Substitutions in a nanobody designed against a hemerythrin-like protein

The target was a hemerythrin-like domain-containing protein from Actinomycetota.

Target sequence: MCSYCGCKDIDLIGRYMDEHEQLVNELGILRRACDKQDLDAVQAACAHLAGLMQPHFDSEERSLFAVLREDEDFTEHVDDLCAEHGDLWGLFDAVKQGDFGGYKAFEDRLRVHMDREDNGLFPAAAVSLDGPSWERIMELA

Starting nanobody, numbered sequentially along the chain: DVQLQASGGGSVQAGGSLRLSCVASQNLSGYIAEGWYRQVPGSQRERVALIFFFKIETAGSVEGRFTISRDNAKNSIYLQMNNLKPEDSAVYYCRARNRREYWGQGTQVTVSS

Every structure and binding outcome described here was computationally predicted rather than measured.

The first variant combined G to R at position 30 with A to F at position 33, both in CDR1 of the binder. G30 had only grazed target V127, and A33 had done the same at target D73. With these substitutions, affinity was predicted to decrease. No reliable bound arrangement emerged, and the starting design remained the parent sequence, the best design so far and the basis for the next variant. The larger side chains may have crowded the interface, but their effects could not be separated.

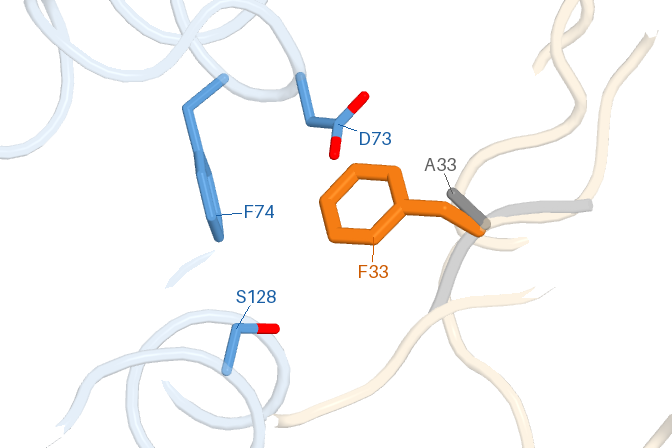
A to F at position 33 is shown with target D73, F74 and S128, with the old side chain in gray, the new one in orange and the target residues in blue. Only one of the repeated predictions is pictured each time, with dashes for its possible hydrogen bonds; the text follows the consensus of the predictions, so the two can differ.

The next substitution was R to M at position 97, in CDR3, where arginine had formed salt bridges with D71 and D73 in a loop of the target. After this change, predicted affinity was lower, and the parent sequence was kept. The variant could not be placed on the target with confidence. Methionine is long and flexible but uncharged, so the loss probably reflected the missing attraction to the acidic loop.

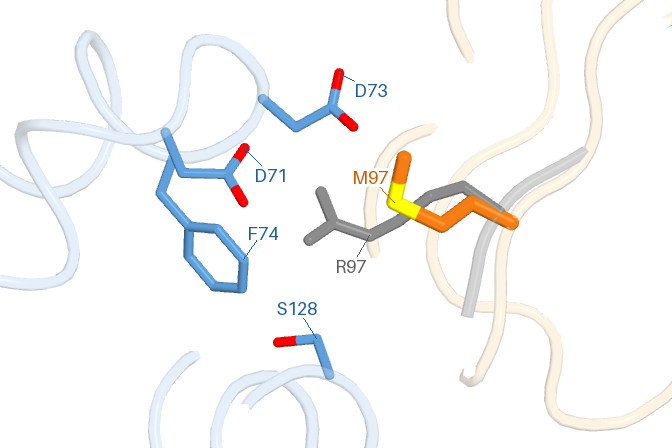
R to M at position 97 is shown with target D71, D73, F74 and S128, with the variant laid onto the pose of the parent sequence.

In CDR2, E to Y at position 57 replaced a glutamate that had sat close to the like charge of target E76. This substitution greatly improved predicted binding, and the variant became the parent sequence. Y57 packed against E76 and H77 on a target helix and formed hydrogen bonds with H77 and D80. Elsewhere, binder A33 settled against target D73, and R47 of the binder framework gained a salt bridge with target E76. The improvement probably combined relief of charge repulsion with the new packing and polar contacts.

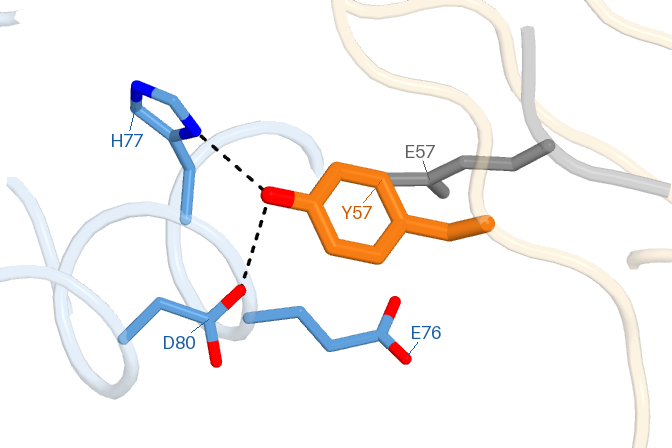
E to Y at position 57 is shown with target E76, H77 and D80.

N to R at position 98 altered a CDR3 residue that had only brushed target V127 and S128. Relative to the parent sequence, the predicted outcome was essentially neutral, and the substitution was not adopted. R98 made the same marginal contacts, suggesting that the added charge had found no partner.

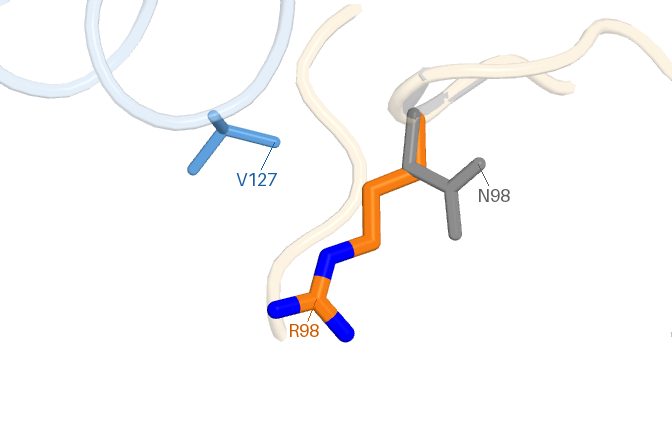
N to R at position 98 is shown with target V127.

Y to F at position 57 removed the hydroxyl from the tyrosine that had packed against target E76 and H77 and hydrogen-bonded to H77 and D80. With phenylalanine there, affinity was expected to decrease, so Y57 was retained. F57 preserved the packing but lost the hydrogen bonds. This implied that an uncharged aromatic ring supplied only part of the benefit of tyrosine, and that the hydroxyl made its own contribution on this polar surface.

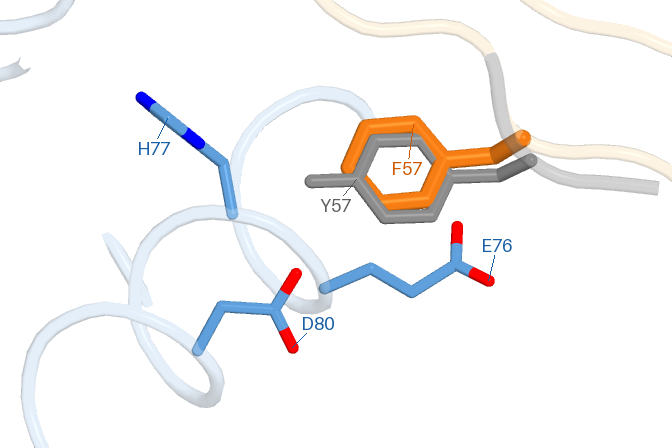
Y to F at position 57 is shown with target E76, H77 and D80.

In CDR1, I to V at position 32 shortened a side chain that had rested on a hydrophobic patch formed by target F74, A124 and V127. After the substitution, modelled affinity was about the same, and I32 stayed. V32 still met A124 and V127 but no longer reached F74. The patch apparently tolerated a slightly smaller aliphatic residue.

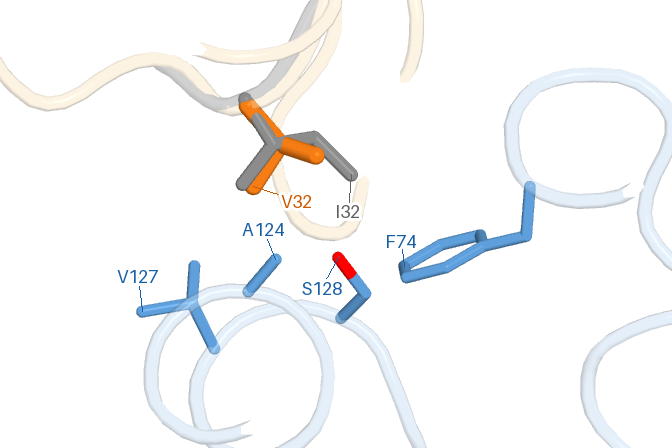
I to V at position 32 is shown with target F74, A124, V127 and S128.

F to V at position 53, in CDR2, removed a ring that had lain across target G120, P123 and A124. The change improved computed binding and was carried into the parent sequence. V53 packed against G120 alone, so the contacts did not themselves explain the gain. One possibility was that a compact side chain fitted more easily against the helix, whose backbone is exposed at a glycine.

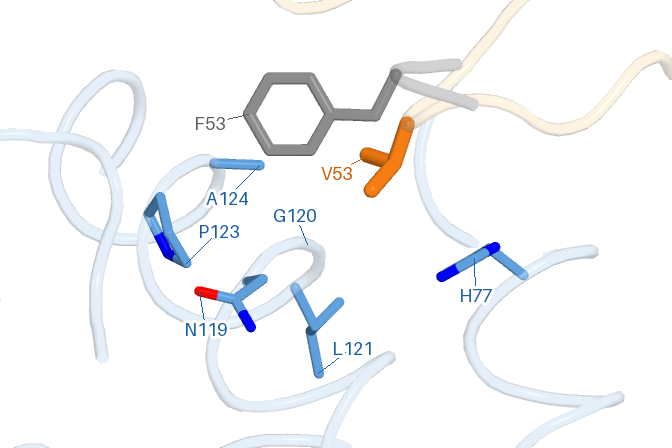
F to V at position 53 is shown with target residues including G120, P123 and A124.

N to R at position 98 was then tested in the V53 background, where N98 made only glancing contact with target V127. Compared with the parent sequence, the predicted result was neither a gain nor a loss, and N98 was kept. R98 lightly touched target V127 and S128, neither of which offered a complementary charge.

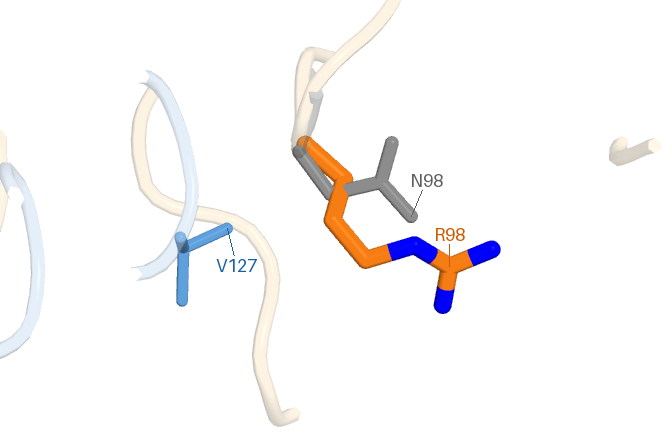
N to R at position 98 is shown beside target V127.

S to T at position 29 added a methyl group to a CDR1 residue that had no persistent contact with the target. With this substitution, affinity was predicted to stay about level, and the parent sequence was unchanged. T29 also made no lasting contact, which probably explained why the conservative change mattered so little.

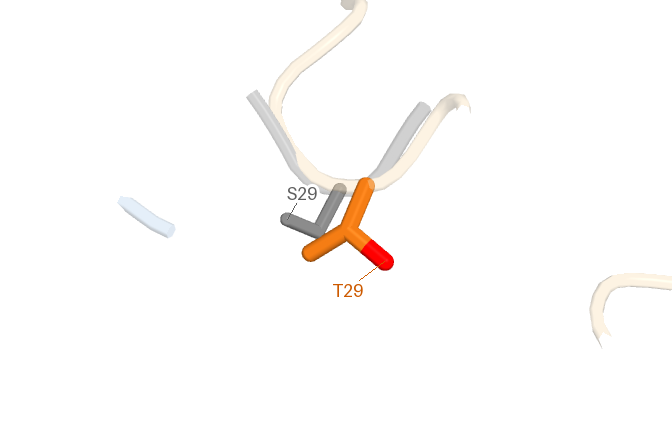
S to T at position 29 is shown, with no target residue near enough to be drawn.

R to K at position 97 exchanged one basic residue for another where the binder formed salt bridges with target D71 and D73. After the exchange, predicted affinity was lower, and R97 was retained. K97 formed the same salt bridges, so the pairing alone did not account for the difference. The flat guanidinium group of arginine may have engaged the carboxylates with better geometry than the amine of lysine. Together with the methionine variant, this suggested that the position depended on shape as well as charge.

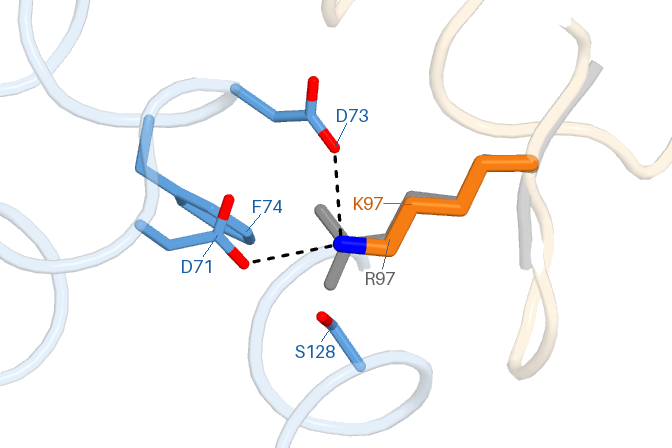
R to K at position 97 is shown with target D71, D73, F74 and S128.

Another CDR3 variant combined R to L at position 95 with N to L at position 98. R95 had formed a salt bridge with target D73, whereas N98 had only skimmed target V127. Together, the substitutions greatly worsened predicted binding and were discarded. The variant had no dependable modelled pose. Loss of the salt bridge was a plausible cause, although a contribution from L98 could not be excluded.

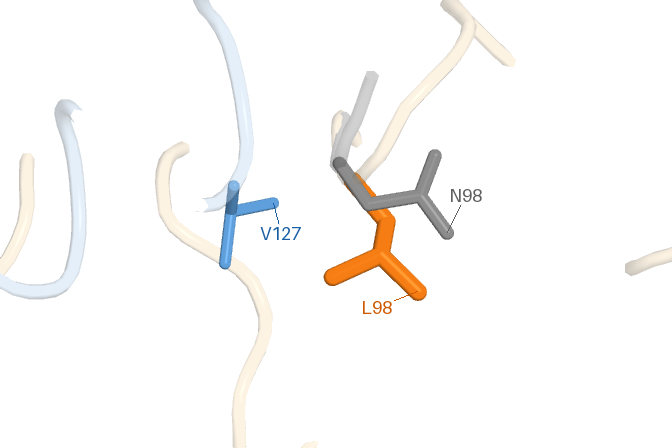
N to L at position 98 is shown with target V127, with the variant laid onto the pose of the parent sequence.

L to G at position 50 removed a CDR2 side chain that had packed against target D73. Relative to the parent sequence, the predicted outcome was a large loss, and L50 was kept. G50 had no stable target contact. In addition, binder R47 lost its hydrogen bond to the backbone of target E72, and binder Y57 lost its packing against target H77. The leucine therefore seemed to support neighbouring interactions, which a cavity or a more flexible backbone could have disturbed.

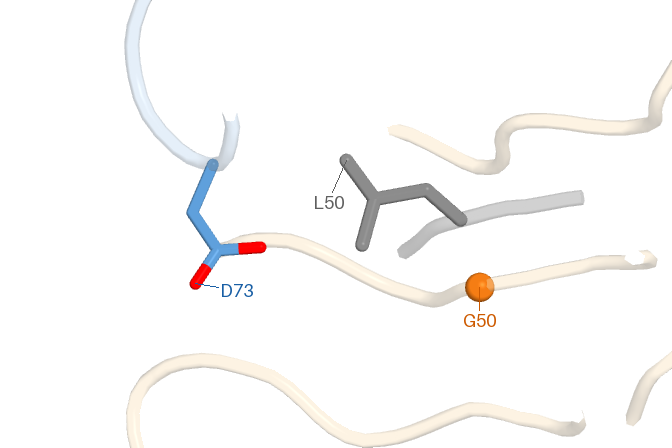
L to G at position 50 is shown with target D73.

R to Y at position 95 changed, this time on its own, an arginine that had paired with target D73. With tyrosine in its place, affinity was expected to fall sharply, and the parent sequence stood. No bound arrangement could be assigned with confidence. Like leucine, tyrosine lacks a positive charge, so both variants at this position were consistent with an important role for the salt bridge.

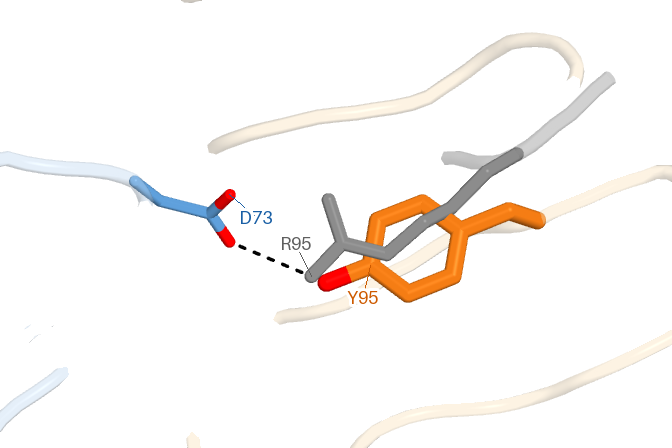
R to Y at position 95 is shown with target D73.

K to N at position 55 removed a positive charge from CDR2. In the starting design, K55 had formed salt bridges with target E76 and D80 and packed against H77, but in the current parent sequence it lay near the positively charged R116 of the target. After the substitution, predicted affinity was higher, and the variant became the parent sequence. N55 made only slight contact with target H77. The gain probably came from relieving repulsion, since the modelled surroundings of the lysine had changed as the design evolved.

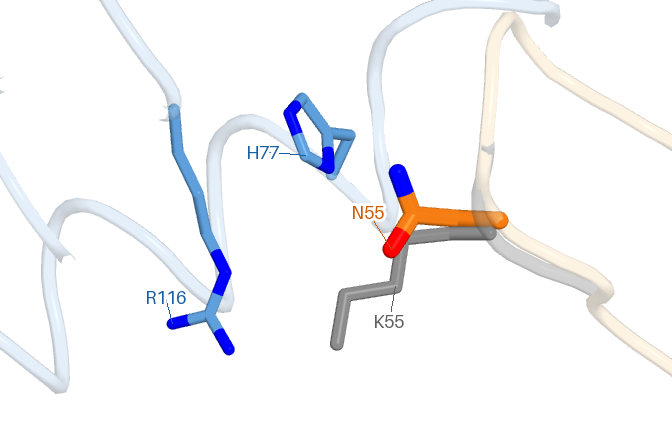
K to N at position 55 is shown with target H77 and R116.

N to R at position 98 was next introduced into the N55 background, where N98 lay at the edge of contact with target V127 and S128. The substitution left computed binding about where it had been and was not carried forward. R98 merely grazed V127, consistent with a peripheral position at which either polar side chain would serve.

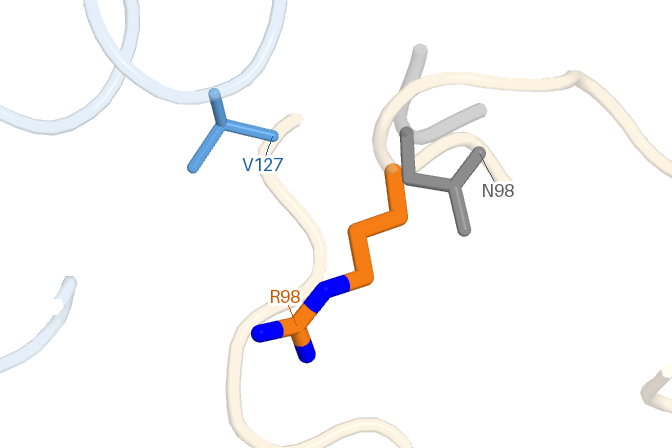
N to R at position 98 is shown alongside target V127.

F to G at position 54 was paired with T to Y at position 58, both in CDR2. F54 had only a faint contact with target N119 by this stage, and T58 had no consistent partner on the target. Against the parent sequence, the predicted outcome was a gain, and both substitutions were adopted. Neither G54 nor Y58 held a steady contact with the target, so the contacts left the gain unexplained. A change in the shape or flexibility of the loop was possible, but neither substitution could be credited individually.

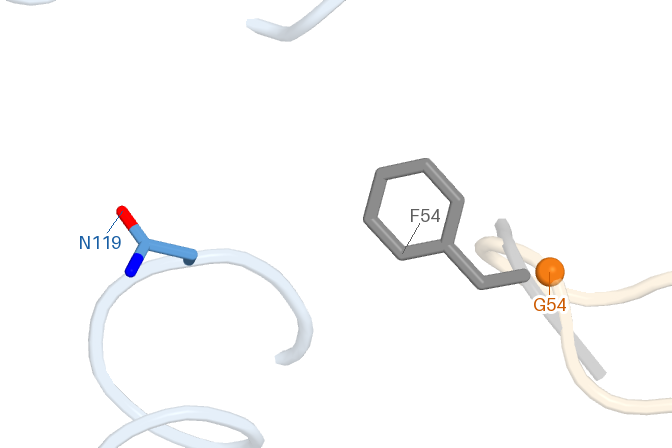
F to G at position 54 is shown with target N119.

F to I at position 52 replaced a CDR2 ring that had packed against target D73, F74 and H77. With isoleucine there, affinity was predicted to remain about the same, and F52 was retained. I52 kept the contacts with D73 and F74 but not H77, and binder A33 lost its packing against D73. Meanwhile, binder N55 gained a hydrogen bond to target R116, and binder Y57 gained packing against target D80. These gains and losses may have roughly cancelled.

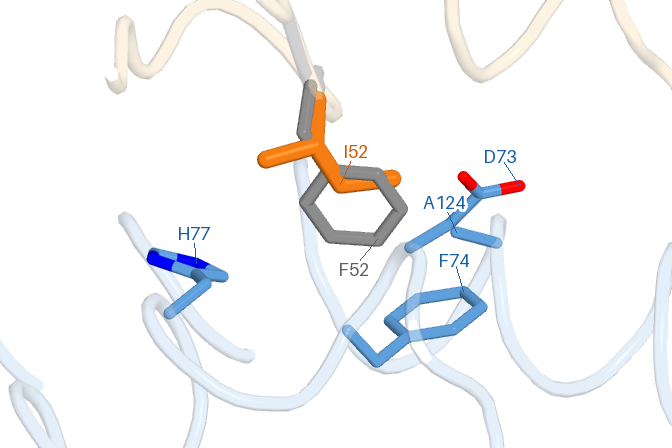
F to I at position 52 is shown with target D73, F74, H77 and A124.

The best design overall carried F to V at position 53, F to G at position 54, K to N at position 55, E to Y at position 57 and T to Y at position 58, all within CDR2. It was predicted to bind far better than the starting design, and its interface was modelled with confidence.

Final sequence: DVQLQASGGGSVQAGGSLRLSCVASQNLSGYIAEGWYRQVPGSQRERVALIFVGNIYYAGSVEGRFTISRDNAKNSIYLQMNNLKPEDSAVYYCRARNRREYWGQGTQVTVSS

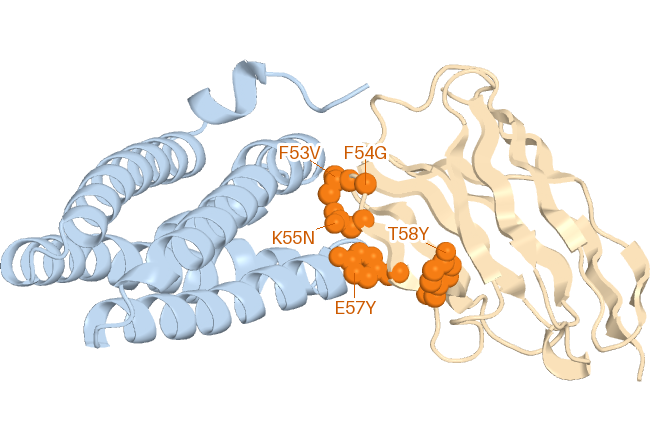
The whole final complex is shown with the target in pale blue, the binder in pale orange and the side chains that differ from the starting design as orange spheres.

Taken together, the predictions favored a binder that met the acidic loop of the target with arginines, R95 pairing with target D73 and R97 with target D71 and D73. On the adjoining helix they favored tyrosine at binder position 57, with its ring against target E76 and H77 and its hydroxyl available to H77 and D80. Binder L50 appeared to support this arrangement, in which framework R47 reached target E76 and the backbone of E72. Hydrophobic residues at binder positions 32 and 52 covered the surface around target F74, with valine and isoleucine, respectively, tolerated as alternatives. Binder A33 rested against target D73, and binder R99 hydrogen-bonded to the backbone of target V127, although neither was tested on its own.

The predictions also favored compact valine over phenylalanine at binder position 53, opposite target G120, and neutral asparagine over lysine at position 55. Binder G54 and Y58 were supported only as a pair, while threonine at position 29 and arginine at position 98 offered no clear advantage. The models argued against placing like charges near target E76 or R116, replacing binder R95 or R97 (the latter even with lysine), removing the side chain of L50 or the hydroxyl of Y57, and enlarging positions 30 and 33 together.